Biochemist: The target is an HNH endonuclease from a Chloroflexota bacterium, possibly just one domain of it: MSRISRKLRSRIAAQARYRCGYCQTQEIVSGIPLTVEHIKPIAHGGSDNEENIWLSCRLCNETKGTLEKFLDAKTGKVVPLFNPRTQLWGEHFTWDETAVIIAGKTAVGRATVAALSLNSELRVRSRAIWVEAGWHPPSGFDKKDEL

The starting binder is a nanobody, numbered sequentially along its chain: QVQLVESGGGLVQAGGSLRLSCAASGNISKYDLMGWYRQTPGSQRELVATILRKSFDYAGNTNYVDSVKGRFTISGDNAKNTVYLQMSSLKPEDTAVYYCNLINLELVESGNYDYWGQGTQVTVSS

Backbone model:
Amino acid sequence: MSRISRKLRSRIAAQARYRCGYCQTQEIVSGIPLTVEHIKPIAHGGSDNEENIWLSCRLCNETKGTLEKFLDAKTGKVVPLFNPRTQLWGEHFTWDETAVIIAGKTAVGRATVAALSLNSELRVRSRAIWVEAGWHPPSGFDKKDEL
Amino acid sequence: QVQLVESGGGLVQAGGSLRLSCAASGNISKYDLMGWYRQTPGSQRELVATILRKSFDYAGNTNYVDSVKGRFTISGDNAKNTVYLQMSSLKPEDTAVYYCNLINLELVESGNYDYWGQGTQVTVSS
């Protein structure tokens, strides 16, 4: 499998604000580098082109595997997984009031929560610790920089 | 042909528990998920829980409708092609006929609902 260029990876990392495209885990908080995420897996004919790649945490990457679709339990329909390159996270997901649960707002969001186990016990326990430490949820977009 | 046989239903008091089983026979290699559905008279079948077949042995990739989260647990046994639903803290609104089903993530919706068993009745008294 070919590696993407360092320039391309750096550009995508900045676009993703160093957060997993699915669960929003911050690289600096977890201490684990994000991995290259193929929207369409290479095994299914996906490319290394920019339109087919993003970043994800290792756990989301491994849990997703080669899945491209999943069942939405609420509607009973099979829908595509969330595409972090082309779709907005806040249109499909929200944090609950404690910031430890990712709730799906749409069929795509709910199917993605299920497919990637975004609220597994270990994930929820980790987020709870990060909230207590003041490191979670991510808030970089809403925070004004000091000059 | 694929056949699905549900069992384990019965009458139970509110707060009680039941364990449902669904054995699949035939060639199910093309199906990605096994799932439980339930139906009350006058309603459409609703999904209850699903499990990815490749993760039967890991307890991974499970999904539940909100009304059963924390009370129901889906699991499977690859050697027996069997899925289970452990139901606890049962409520009268859980009363329904429970069915299992096979899901191929690449098929159109109609293809995913071709194989239904006879179902198993769960009745929860107050």

Where does it sit?

Structural biologist: On a site that includes the target's strand residues Lys69, Phe70, Leu71 and Val78, loop residue Ala73, and helix residues Ala114 and Ala115. The structures, and every verdict on whether a change alters binding, are computed rather than measured.

Biochemist: What happens in the first round, with Leu52Phe/Leu105Tyr?

Structural biologist: Predicted affinity falls sharply. Originally, Leu105 in the binder's CDR3 rests against the target's Phe70 and Val78, while Leu52 in CDR2 only grazes Phe70. With both aromatic, the nanobody cannot be placed reliably. The rings may be too bulky, though neither can be blamed separately.

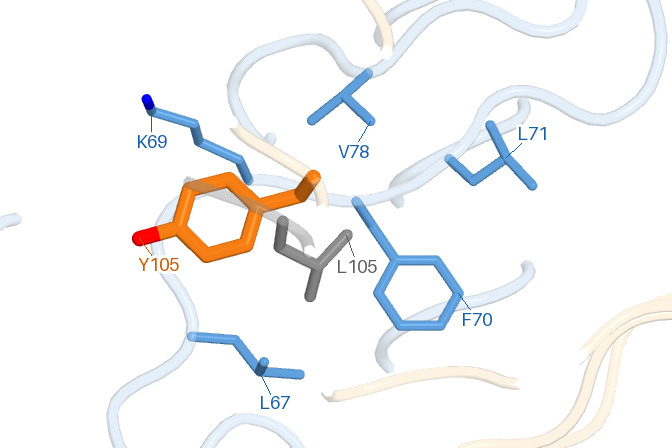
Leu105Tyr laid onto the earlier pose near target Leu67, Lys69, Phe70, Leu71 and Val78, with the old side chain gray, the new orange and target residues blue. Only one of the repeated predictions is pictured each time, with dashes for its possible hydrogen bonds; the text goes by what most predictions agree on, which may be fewer bonds.

Biochemist: And Leu33Tyr/Tyr113Thr?

Structural biologist: It comes out far behind the start. Leu33 in CDR1 lies against the target's Phe70 and Leu71, and Tyr113 in CDR3 hydrogen-bonds to the backbone of target Gly76. Replacing both leaves no dependable pose, perhaps because two anchors are disturbed together.

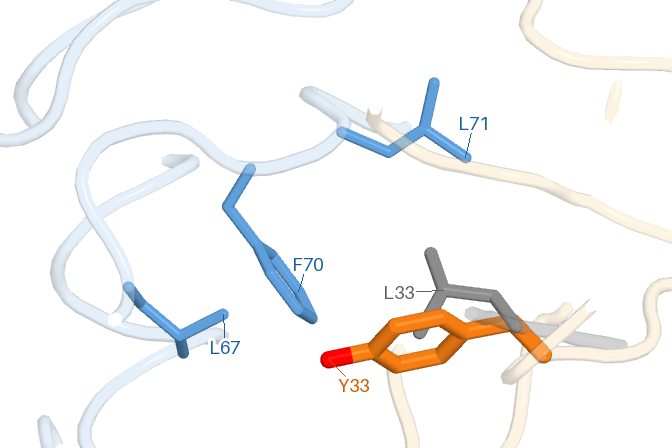
Leu33Tyr beside target Leu67, Phe70 and Leu71.

Biochemist: What about Thr50Asn/Leu105Arg?

Structural biologist: The calculation strongly disfavors it, so the starting design stays. Thr50 in CDR2 has only marginal contact with target Leu71 to lose, whereas arginine brings a charge to where Leu105 meets hydrophobic side chains. That could explain why no convincing pose emerges.

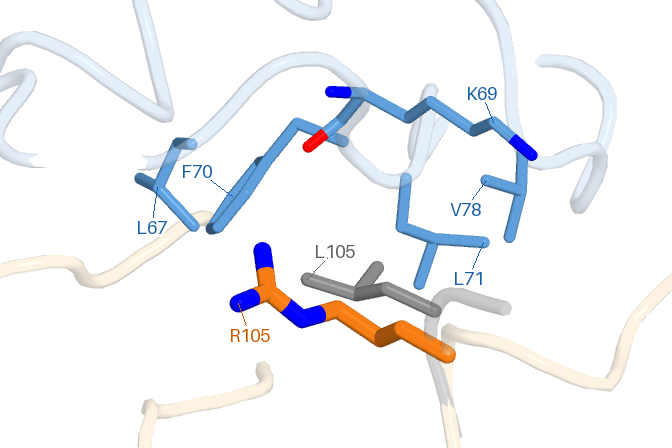
Leu105Arg laid onto the earlier pose, near target Phe70, Leu71 and Val78.

Biochemist: How does Tyr31Asn/Asp114Asn fare?

Structural biologist: Predicted affinity rises, making this the best design so far. In CDR1, Tyr31 has no lasting contact, but the smaller Asn31 hydrogen-bonds to target Thr66. Binder position 114, in CDR3, has no steady partner either way.

The pose also shifts. The binder's Leu52 gains contact with target Leu67, and its Val108 with target Val78. Its Glu109 takes over from Glu106 in a salt bridge to target Lys69, and its Tyr113 lets go of Gly76. The benefit may come from this whole rearrangement.

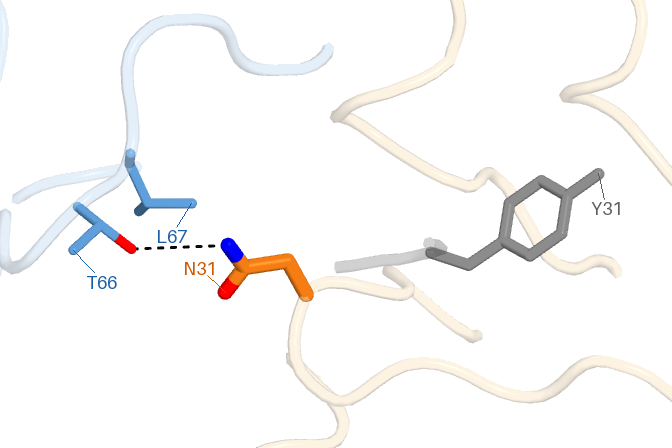
Tyr31Asn with target Thr66 and Leu67, the old binder laid onto the new pose.

Biochemist: Building on that, what does Ile103Leu/Val108Met do?

Structural biologist: It comes out behind in the prediction. Both CDR3 positions still touch target Val78, and the longer methionine also reaches Lys69. Elsewhere, binder Asn61 gains hydrogen bonds to target Ala114 and Ser117, binder Asn63 leaves Ala114, and target Leu67 trades the binder's Leu52 for Leu105. New contacts need not mean a better fit.

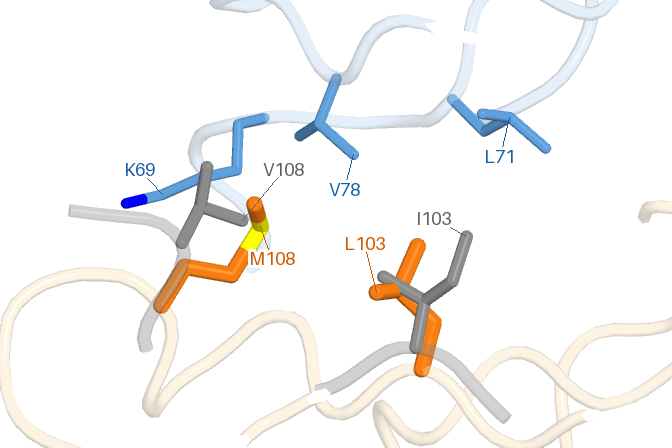
Ile103Leu/Val108Met among target Lys69, Leu71 and Val78.

Biochemist: And Leu107Lys/Glu109Asp?

Structural biologist: This pair is favored by the calculation and carried forward. Within CDR3, position 107 makes no stable contact before or after, and Asp109 keeps the salt bridge to target Lys69 without glutamate's additional packing. A shorter acid may hold the bridge with less flexibility, or lysine may suit an exposed spot better than leucine. The contacts don't settle it.

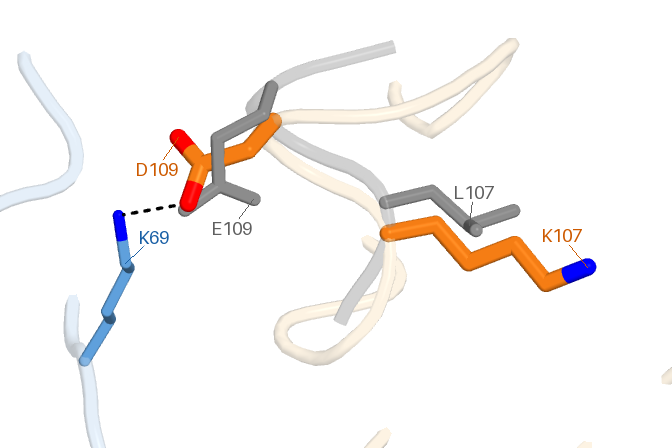
Leu107Lys/Glu109Asp with target Lys69.

Biochemist: What comes of Leu33Ile/Leu105Phe?

Structural biologist: A large fall in predicted affinity, with no trustworthy pose. Together these leucines cover the target's Phe70, Leu71 and Val78. Both replacements remain hydrophobic, so shape probably matters: isoleucine branches nearer the backbone, and phenylalanine is larger and flat.

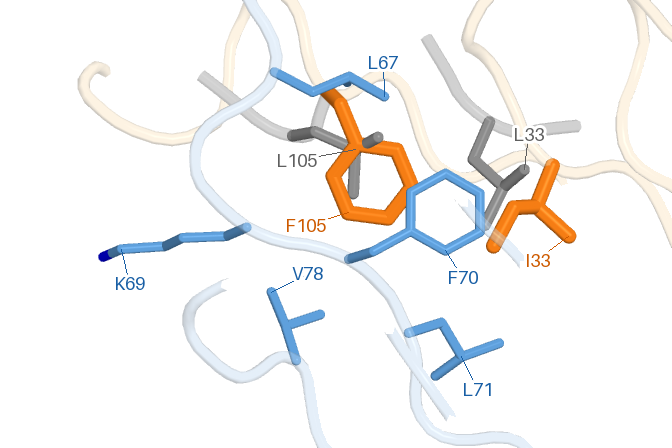
Leu33Ile/Leu105Phe facing target Phe70, Leu71 and Val78.

Biochemist: How about Leu52Phe/Asp109Asn?

Structural biologist: It is heavily disfavored by the calculation. Phe52 meets target Leu67 and Phe70 as leucine does, but neutral Asn109 gives up the salt bridge and scarcely reaches Lys69. The hydrogen bond from binder Asn31 to Thr66 also disappears. Those polar losses plausibly contribute, as may the ring's bulk.

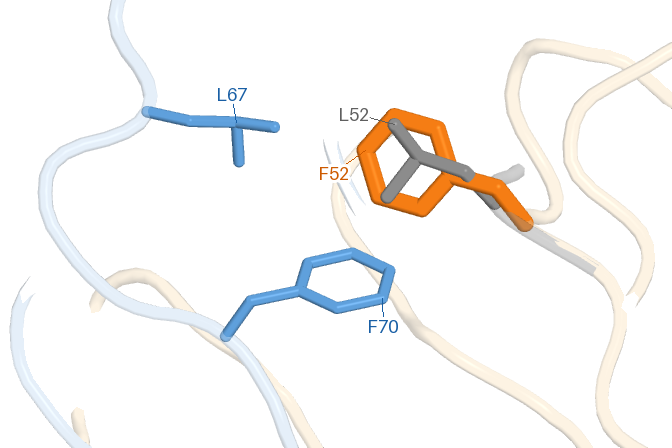
Leu52Phe beside target Leu67 and Phe70.

Biochemist: What does Thr50Tyr do by itself?

Structural biologist: Predicted affinity is essentially unchanged, so threonine stays. Tyrosine lies against target Phe70 and Leu71, where threonine merely brushes Leu71. Binder Asn61 gains a hydrogen bond to the backbone of target Ala114, but binder Glu106 loses one to target His44. Gains and losses may cancel.

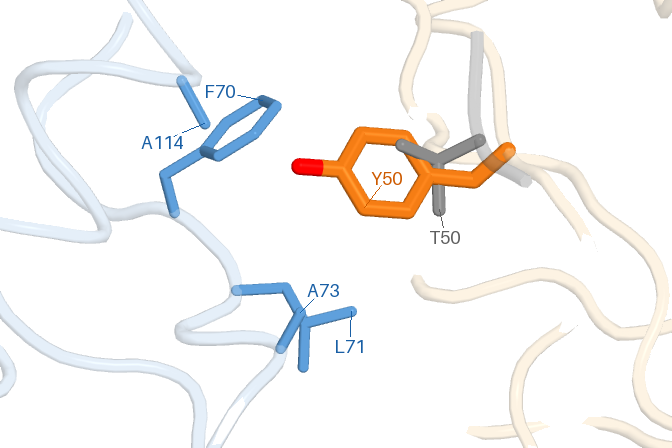
Thr50Tyr with target Phe70, Leu71, Ala73 and Ala114.

Biochemist: And the round with Leu105His/Asp109Glu?

Structural biologist: It lands far behind the best design so far, with no reliable placement. Glutamate at 109 bridges to target Lys69 in an earlier design, so suspicion falls more on histidine, a polar ring replacing leucine against Phe70 and Val78. That remains an inference.

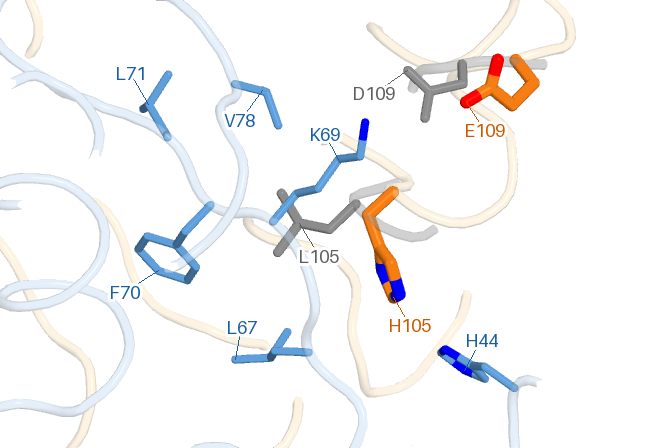
Leu105His/Asp109Glu laid onto the earlier pose, near target Lys69, Phe70 and Val78.

Biochemist: What is the result for Thr50Ile/Leu52Phe?

Structural biologist: Predicted affinity drops steeply. Ile50 makes fuller contact with target Leu71 than threonine does, and Phe52 retains Leu67 and Phe70, so the contacts don't explain it. Phe52 does recur in poorly performing pairs, which suggests an awkward fit.

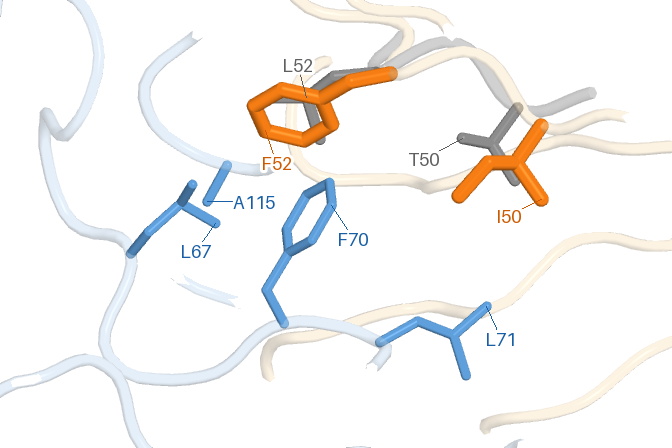
Thr50Ile/Leu52Phe with target Leu67, Phe70, Leu71 and Ala115.

Biochemist: And Leu52Met?

Structural biologist: It comes out about level, and leucine is retained. Methionine keeps contact with target Phe70 but not Leu67. The position apparently tolerates a flexible hydrophobic chain of similar size.

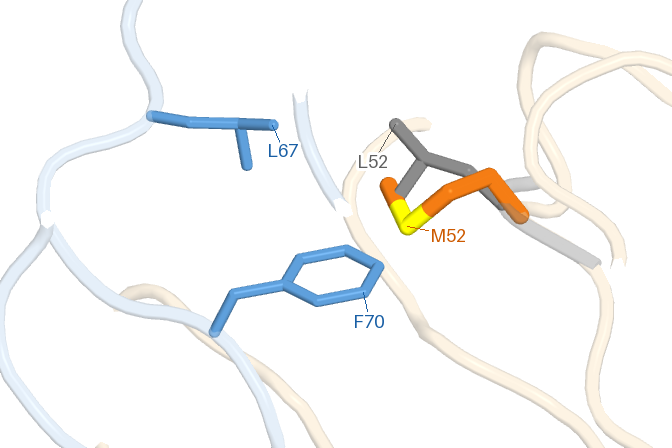
Leu52Met beside target Leu67 and Phe70.

Biochemist: How does Leu105Met compare?

Structural biologist: The calculation disfavors it. Methionine still rests on target Phe70 and Val78, and binder Ile103 picks up Leu71, while binder Glu106 loses its hydrogen bond to His44. This single change shows that leucine is preferred here, possibly because its compact, branched shape fits more snugly.

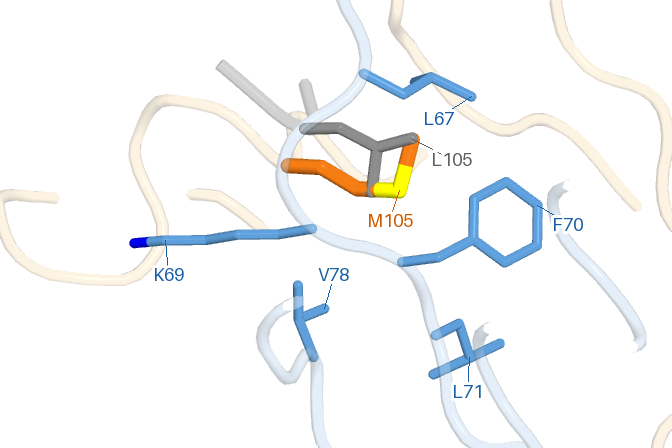
Leu105Met near target Phe70, Leu71 and Val78.

Biochemist: What about Glu106Asp?

Structural biologist: It comes out ahead in the prediction and becomes the best design so far. In CDR3, Glu106 hydrogen-bonds to target His44, whereas Asp106 only skims His44 and Thr66. Losing a bond doesn't account for a gain, though the shorter chain may be easier to accommodate.

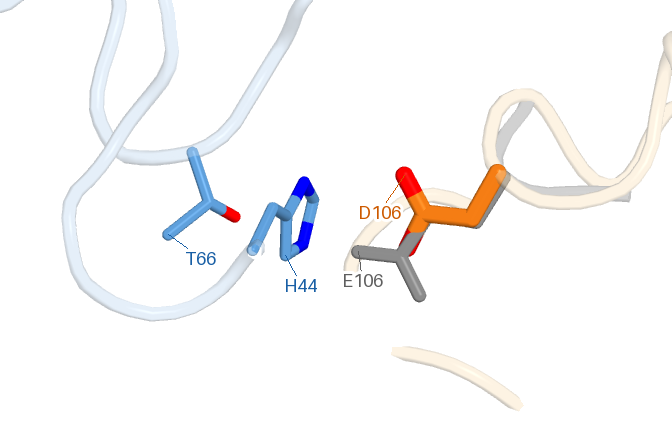
Glu106Asp with target His44 and Thr66.

Biochemist: And Leu52Phe/Asp109Phe?

Structural biologist: Predicted affinity falls a long way, and no credible pose remains. The pair removes the acid that partners target Lys69 and puts a ring where Leu52 nestles against Leu67 and Phe70. Either could do harm.

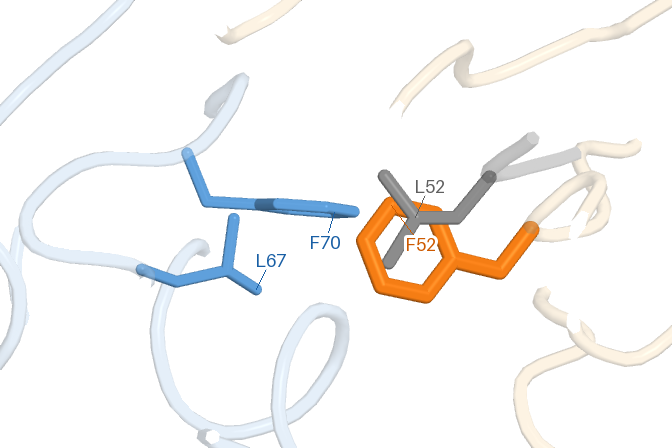
Leu52Phe near target Leu67 and Phe70.

Biochemist: Which design is best overall?

Structural biologist: The one carrying Tyr31Asn/Glu106Asp/Leu107Lys/Glu109Asp/Asp114Asn, which is far ahead of the start in the prediction and has a confidently modelled interface: QVQLVESGGGLVQAGGSLRLSCAASGNISKNDLMGWYRQTPGSQRELVATILRKSFDYAGNTNYVDSVKGRFTISGDNAKNTVYLQMSSLKPEDTAVYYCNLINLDKVDSGNYNYWGQGTQVTVSS

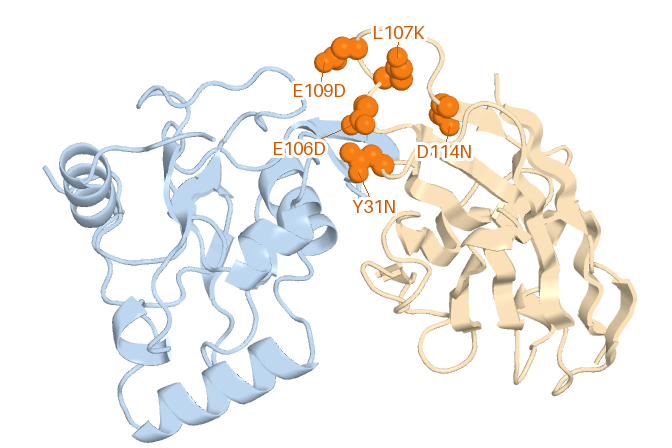
The whole final complex, with the target pale blue, the binder pale orange and side chains that differ from the start as orange spheres.

Biochemist: So what does this target want from a binder?

Structural biologist: The predictions favor aliphatic side chains over its hydrophobic patch of Leu67, Phe70, Leu71 and Val78. The binder's Leu33, Leu52 and Leu105 surround Phe70, its Ile103 and Val108 help cover Val78, and its framework Leu47 meets Ala73.

Around that core they favor polar partners: an acid at binder position 109 for target Lys69, Asn31 for target Thr66, and hydrogen bonds to the target's backbone, from Lys54 to Thr63 and Lys64 and from Asn61 to Ala115. Aspartate beats glutamate at binder position 106, the only gain traced to a single change.

They argue against replacing Leu105, where even methionine costs predicted affinity. Phenylalanine at 52, substitutes for Leu33 and loss of the charge at 109 also look best avoided, although that evidence comes entirely from paired changes. Extra hydrophobic contact, as with Tyr50, does not by itself promise tighter predicted binding.